Designing a minibinder against the flagellar chaperone FliS

A lone tryptophan sits among the leucines and tyrosines of a helical surface on FliS, a flagellar secretion chaperone from Bacillota. That surface is the site for a 72-residue, three-helix minibinder.

Target sequence: MSITDPYQAYRQNQVQTLSQEKLVLMLYDGALRFCRQGLAAMEKKDYAGANGSLCRAQDILSELMVNLNRDVGEIADNLYKLYDFMYRHLVQANVKKSAVMVQEVMDLLQQLRDTWEEATRIYHSHDYRTRVGMNRQG

Starting binder: MSFEEMLRLFREYRERALDFLERLKARSDEMSRDEIREAIREYFREVQEELGPEDVELFDAVFYIIFGPLLR

Backbone model:
Amino acid sequence: MSITDPYQAYRQNQVQTLSQEKLVLMLYDGALRFCRQGLAAMEKKDYAGANGSLCRAQDILSELMVNLNRDVGEIADNLYKLYDFMYRHLVQANVKKSAVMVQEVMDLLQQLRDTWEEATRIYHSHDYRTRVGMNRQG
Amino acid sequence: MSFEEMLRLFREYRERALDFLERLKARSDEMSRDEIREAIREYFREVQEELGPEDVELFDAVFYIIFGPLLR
């Protein structure tokens, strides 16, 4: 029996999961920040600055697409399509100088970010209670 | 579908799926990892059967955000 294999796999999965959760949240927050900067630049009619900021947001959407776990097949494909839609929407927002289209992407990114954060919080709520001595074992 | 309708549906699917996650998490101490994954897949199939083709893509995206890590 390999005691080390199950224990190591458990510990590795926990560390990997927490790293990925933080990475994805940071990517959403970064994309939102660059979209906000792009929107602010558009309001000042600084279209070169807006282009730079929106391209940064597009780079983050590309990173989100690269980070998808494609093991889940169709489900991951549909999230990929949503990220790709946002990417293309930002391209068009930049071409059309459309603050409305930037705001639309920001609204969707906010929903994604809040959903990820809430799911992560629920996922870890049991572990938190157990580690701080709350009686969950009954 | 308008962008406003898409956001409304996203929030609806988000709330529904997060509610399921809460209930699943409350029971998870009594379940093996395989049982948890099976419960999640059953939930997924049930909701997909409810939805029309034009709504399923958005639900799948919301579902993956919430449950993708648990299905690995």

Structures and the effects of substitutions all come from computed models and their interface scores, not from experiment. Each round alters the reference, the best binder so far, and its substitutions carry forward only if it scores above that reference.

Problem. In round 1, what does R14E/E57R/F63M do to the starting binder?

Solution. It is predicted to be strongly deleterious. Binder Glu14 still hydrogen-bonds to target Thr115 and adds Gln111, but Arg57 forfeits the salt bridge to target Lys81, and Met63 only grazes target Ile75, where phenylalanine packed. Reversed charges and thinner packing may both contribute.

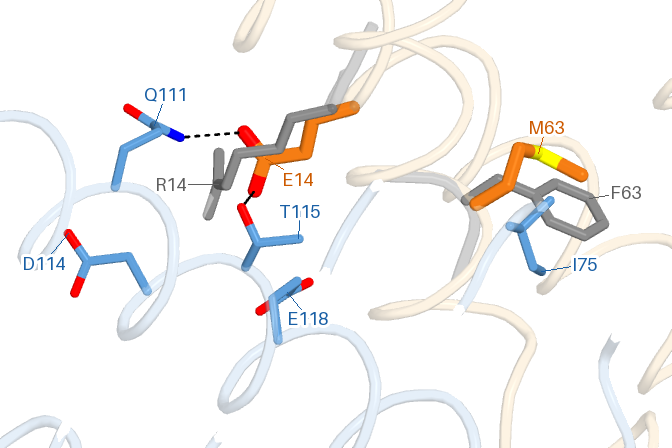
R14E and F63M near target Ile75, Gln111 and Thr115, with old side chains gray, new ones orange and target residues blue. Dashes in these pictures mark polar contacts in a single prediction; the text follows the consensus of the predictions, so the two can differ.

Problem. How does F3K/P69M fare in round 2?

Solution. It scores far below the reference. Binder Lys3 touches target Glu104 as phenylalanine did, while Met69 keeps target Trp116 and reaches Thr17 and Glu21. These contacts do not explain the drop, though losing an aromatic ring or a rigid proline could matter.

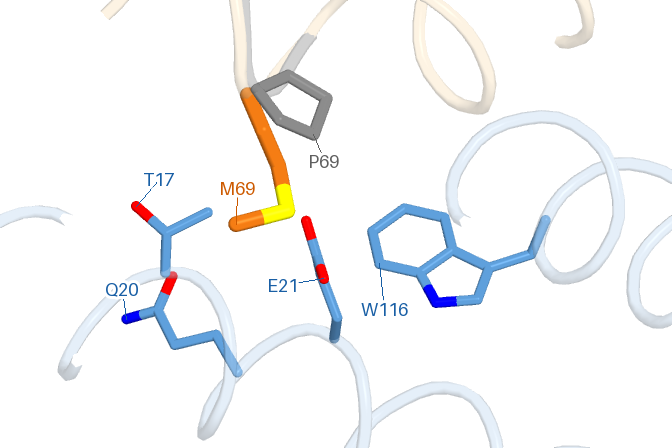
P69M with target Thr17, Glu21 and Trp116.

Problem. What follows from K25M/D60G in round 3?

Solution. The pair is predicted to be beneficial and becomes the reference. Binder Met25 keeps target Ile122 and adds His126, neighbors that plausibly suit an uncharged chain. Gly60 gives up a hydrogen bond to target Asn78, against which binder Ala61 now packs. Neither substitution can be credited alone.

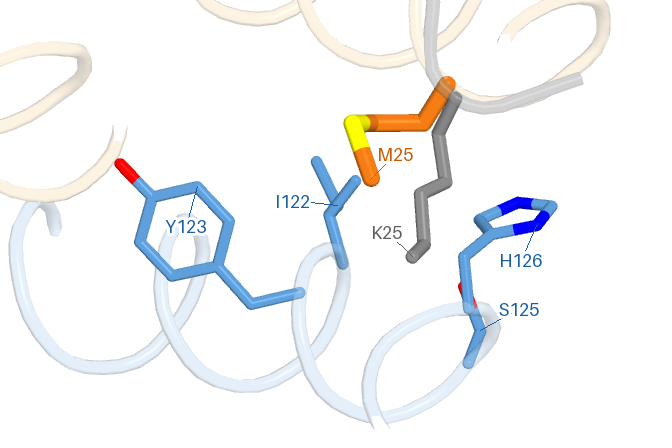
K25M with target Ile122 and His126.

Problem. Round 4 tries R33S/I65T. Does the score move?

Solution. Hardly: the pair is predicted to be neutral. Binder position 33 has no lasting target contact either way. Thr65 loses target Leu79 but holds Leu112, Thr115 and Trp116, so a smaller branched residue seems tolerable beside the tryptophan.

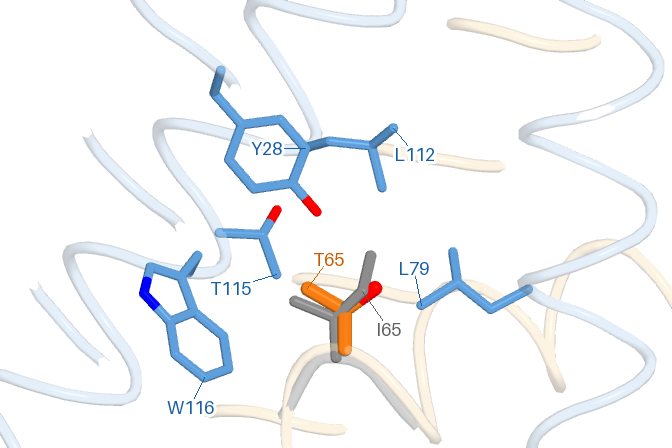
I65T with target Leu79, Leu112, Thr115 and Trp116.

Problem. What does E30A/A61L bring in round 5?

Solution. This variant is far inferior by the score. Binder position 30 stays off the interface, and Leu61 meets the same target residues as alanine: Asn78, Leu79 and Leu82. Elsewhere, binder Phe10 loses target Leu108, Met6 slips from target Phe85, and the salt bridge to target Lys81 breaks. Extra bulk at 61 may be displacing the binder.

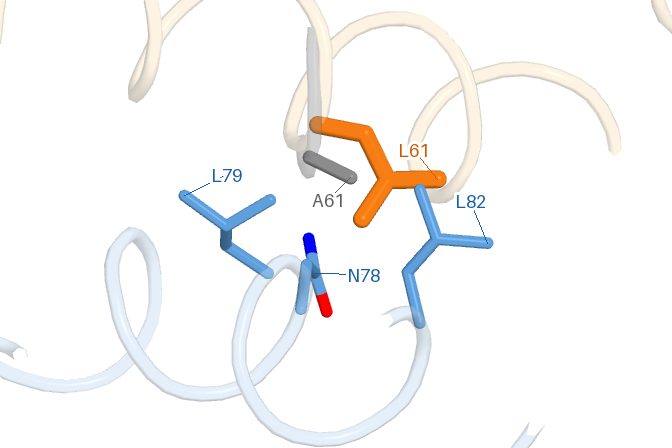
A61L with target Asn78, Leu79 and Leu82.

Problem. Where does A26E/Y64M/R72S land in round 6?

Solution. It scores above the reference and replaces it. Binder Met64 retains target Val72, Ile75, Ala76 and Leu79, while giving up tyrosine's contact with Leu68 and hydrogen bond to the Asn69 backbone. A flexible chain may fit this nonpolar patch more easily. Binder Glu26 and Ser72 only brush the target, but their share of the gain is unknown.

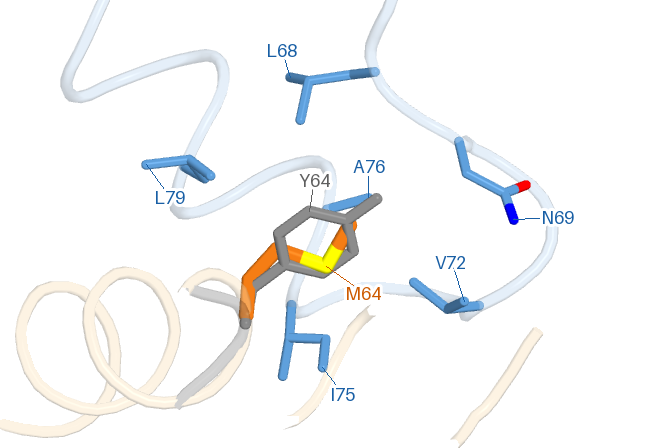
Y64M with target Val72, Ile75, Ala76 and Leu79.

Problem. In round 7, how does A61L/I66V/L70I compare?

Solution. A large deleterious effect is predicted. Binder Val66 keeps a backbone hydrogen bond to target Tyr123 but no longer packs against Thr115 and Ala119. Ile70 holds target Tyr123 and adds Tyr128. Leu61 keeps its neighbors, yet binder helix 1 again loses contacts with target Phe85 and Leu108, consistent with crowding.

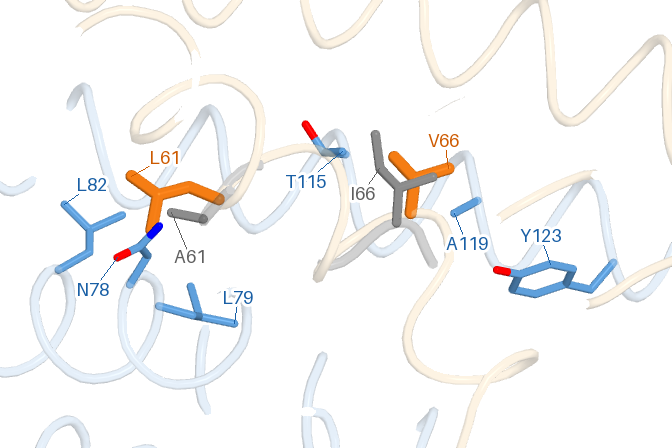
A61L and I66V with target Leu79, Leu82, Thr115 and Ala119.

Problem. What is the effect of F3K/L7M in round 8?

Solution. The variant is inferior by the score. Binder Met7 adds target Gln111 to Asp107 and Leu108, but Lys3 keeps only target Glu104, losing phenylalanine's contact with Phe85. Binder Met6 also leaves that ring, and Phe10 leaves target Leu108. Lysine seems a poor partner for this hydrophobic cluster, even with a glutamate nearby.

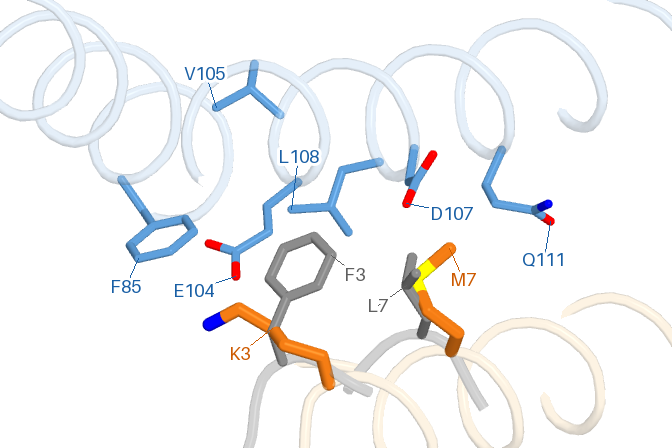
F3K and L7M with target Phe85, Glu104 and Leu108.

Problem. Round 9 introduces L21I/S72L. What happens?

Solution. It scores below the reference. Binder Leu72 packs more closely than serine against target Asn69 and Val72. Ile21, however, loses target Ala119 while keeping Ile122 and Tyr123, and binder Ser28 loses its hydrogen bond to target His126. Branching nearer the backbone may suit position 21 less well.

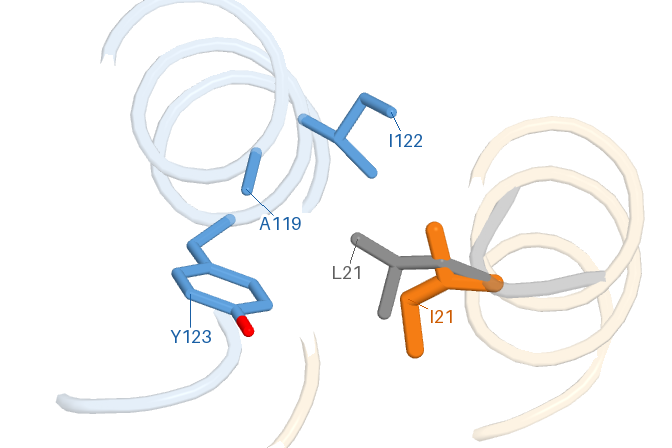
L21I with target Ala119, Ile122 and Tyr123.

Problem. How does L18M/E22I perform in round 10?

Solution. It scores level with the reference. Binder Met18 adds target Thr115 to Glu118 and Ala119, and Ile22 lies against target Ile122 as glutamate did. Binder Arg14 gains a salt bridge to target Glu118, while Ile66 loses target Ala119 and Ser28 its hydrogen bond. Gains and losses may cancel.

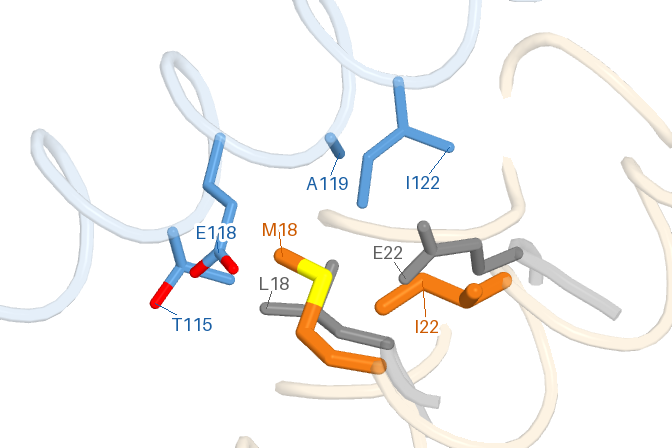
L18M and E22I with target Thr115, Glu118, Ala119 and Ile122.

Problem. What comes of D29L/A61L in round 11?

Solution. The score falls far below the reference's. Binder Leu29 trades a hydrogen bond to target His126 for contact with Arg131. Leu61 keeps alanine's partners, and once more binder Met6 leaves target Phe85 and Phe10 leaves target Leu108. The same pattern with different companion substitutions points toward leucine at 61, although it is never tested alone.

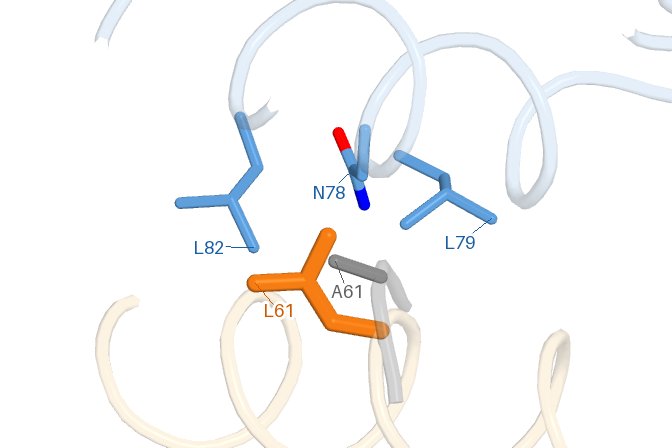
A61L against target Asn78, Leu79 and Leu82.

Problem. In round 12, what does E26F/L70V change?

Solution. The predicted effect is neutral. Binder Phe26 merely skims target His126 and Arg129, so its ring finds little to cover. Val70 still meets target Tyr123, suggesting that a shorter nonpolar chain suffices there.

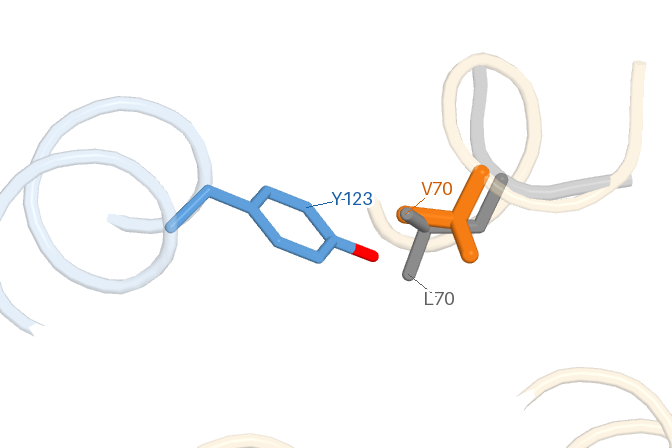
L70V with target Tyr123.

Problem. How is F3T/R14L judged in round 13?

Solution. It is predicted to be markedly deleterious. Binder Thr3 still touches target Phe85 and Glu104 and adds Leu108, but Leu14 cannot make arginine's hydrogen bond to target Thr115. Binder Phe10 loses target Leu108, and Arg11 loses target Gln111. Either substitution could be unsettling helix 1.

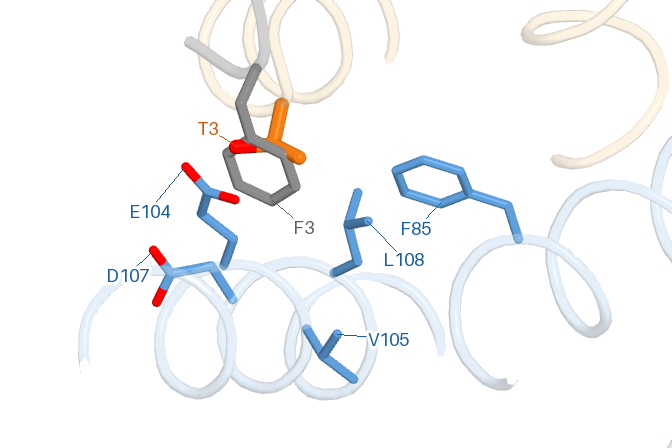
F3T with target Phe85, Glu104 and Leu108.

Problem. Round 14 makes E22M/E26Q/S72A. What is the verdict?

Solution. The variant is neither superior nor inferior by the score. Binder Met22 keeps target Ile122, Gln26 has no steady partner, and Ala72 grazes target Asn69 and Val72 as serine did. These positions appear to lie on a forgiving rim.

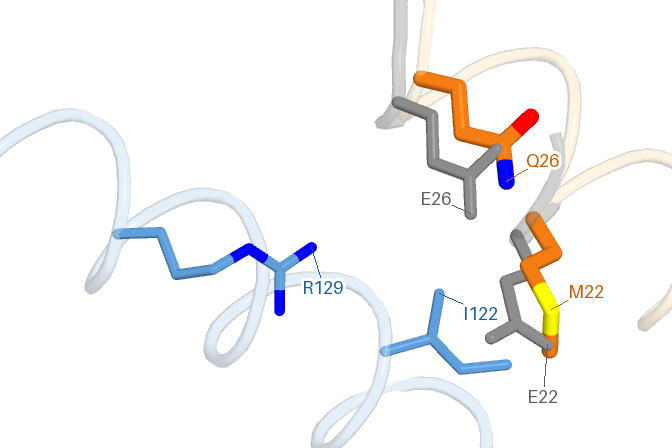
E22M and E26Q with target Ile122 and Arg129.

Problem. What does E15D/S28A do in round 15?

Solution. It leaves the score about where it is. Binder position 15 stays clear of the target. Ala28 lacks the hydroxyl that bonded to target His126, and binder Arg14 moves its hydrogen bond from target Thr115 to Gln111. Neither original bond looks essential by itself.

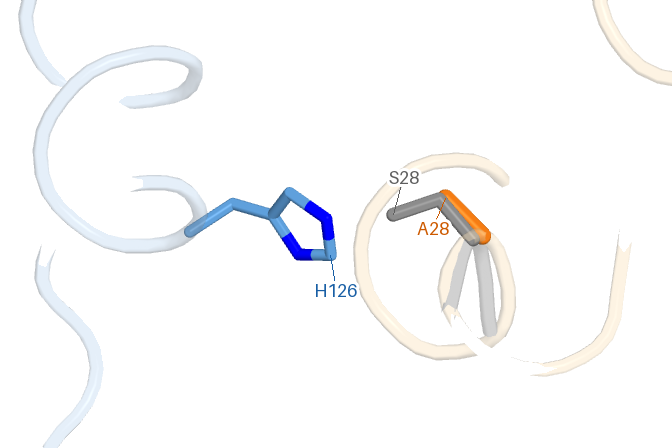
S28A with target His126.

Problem. How does F10Y/V56A rank in round 16?

Solution. The pair is predicted to be neutral. Binder Tyr10 keeps target Gln111 and Leu112 and loses Leu108, but gains a hydrogen bond to Thr115, which may compensate. Binder Ala56, like valine, scarcely reaches target Asn78.

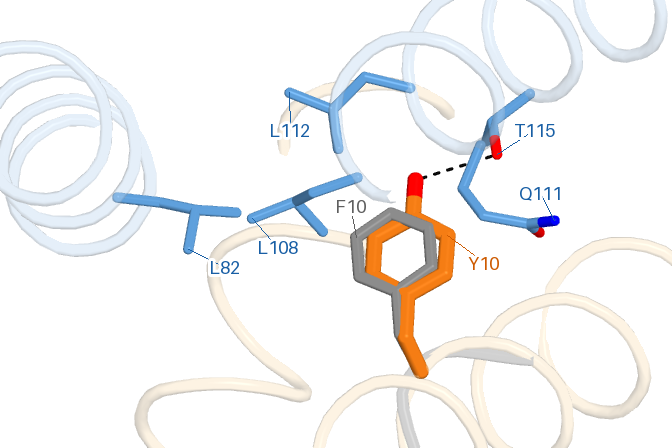
F10Y with target Leu108, Gln111, Leu112 and Thr115.

Problem. In round 17, what results from F3M/F10Y/E26Q?

Solution. It scores on a par with the reference. Binder Tyr10 repeats its exchange of contacts, and Gln26 just brushes target His126. Met3 keeps target Phe85 and Glu104 and adds His89, so a sizable nonpolar chain can apparently stand in for the ring.

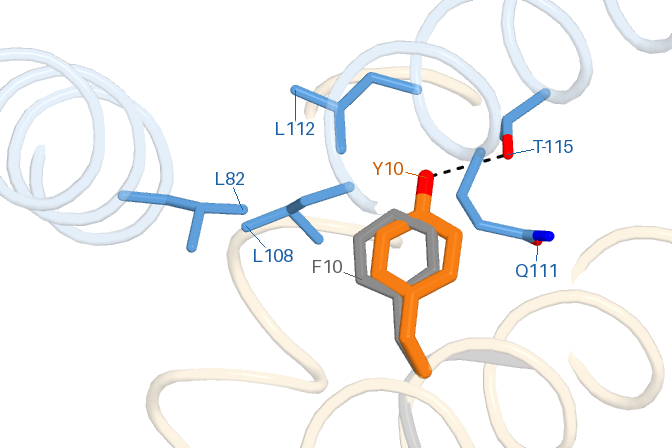
F10Y beside target Leu108, Gln111, Leu112 and Thr115.

Problem. What about M6R/A61V/M64E in round 18?

Solution. The combination is predicted to be deleterious. Binder Arg6 abandons target Phe85, and Glu64 loses target Val72 while placing a charge beside Ile75, Ala76 and Leu79. Val61 keeps alanine's neighbors, but binder Phe10 loses target Leu108. Charges on nonpolar surfaces and bulk at 61 are both plausible causes.

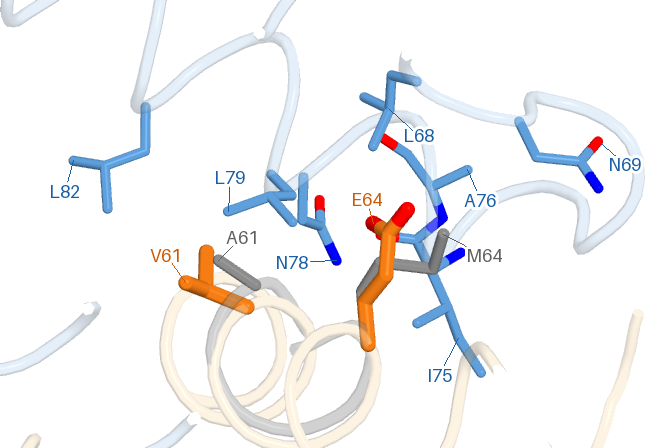
A61V and M64E with target Ile75, Ala76, Leu79 and Leu82.

Problem. Where does F3M/M6L/E57S stand in round 19?

Solution. It scores about the same as the reference. Binder Met3 again covers target Phe85, Glu104 and His89, while Leu6 switches from target Phe85 to Leu108. Ser57 gives up the salt bridge to target Lys81, which suggests that losing this bridge does not alone explain rounds 1 and 5.

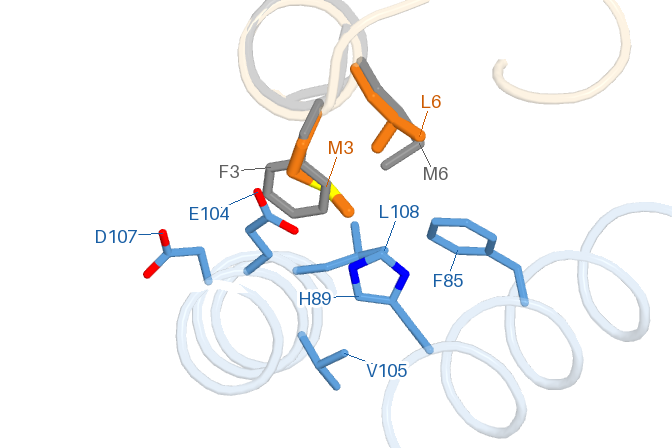
F3M and M6L with target Phe85, His89, Glu104 and Leu108.

The best design overall comes from round 6 and carries K25M/A26E/D60G/Y64M/R72S. It scores above the starting binder, and its interface is predicted with confidence.

Final binder: MSFEEMLRLFREYRERALDFLERLMERSDEMSRDEIREAIREYFREVQEELGPEDVELFGAVFMIIFGPLLS

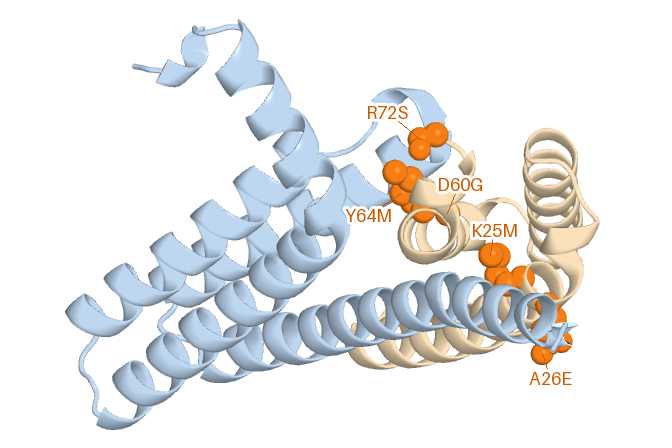
The final complex, with the target pale blue, the binder pale orange and side chains that differ from the start as orange spheres.

The predictions favor a mostly hydrophobic face built from binder helices 1 and 3, though individual preferences are inferred from grouped substitutions. On helix 1, they favor phenylalanine or methionine at 3 and a nonpolar residue at 6 near target Phe85 and Leu108, an aromatic ring at 10 against Leu112, and arginine at 14 near Thr115. Leucine at 21 and methionine at 25 cover target Ala119, Ile122 and His126.

On helix 3, they favor a small alanine at 61 against target Leu79 and Leu82, phenylalanine at 63 and methionine at 64 over Ile75, and isoleucine at 66 against Thr115 and Ala119. Isoleucine or threonine at 65 and proline at 69 meet target Trp116, and leucine or valine at 70 meets Tyr123. Binder positions 22 and 26 accept varied chemistry. The features to avoid, by these predictions, are bulk at 61, lysine or threonine at 3, loss of the arginine at 14, and charges at 6 or 64, where the target offers mainly nonpolar partners.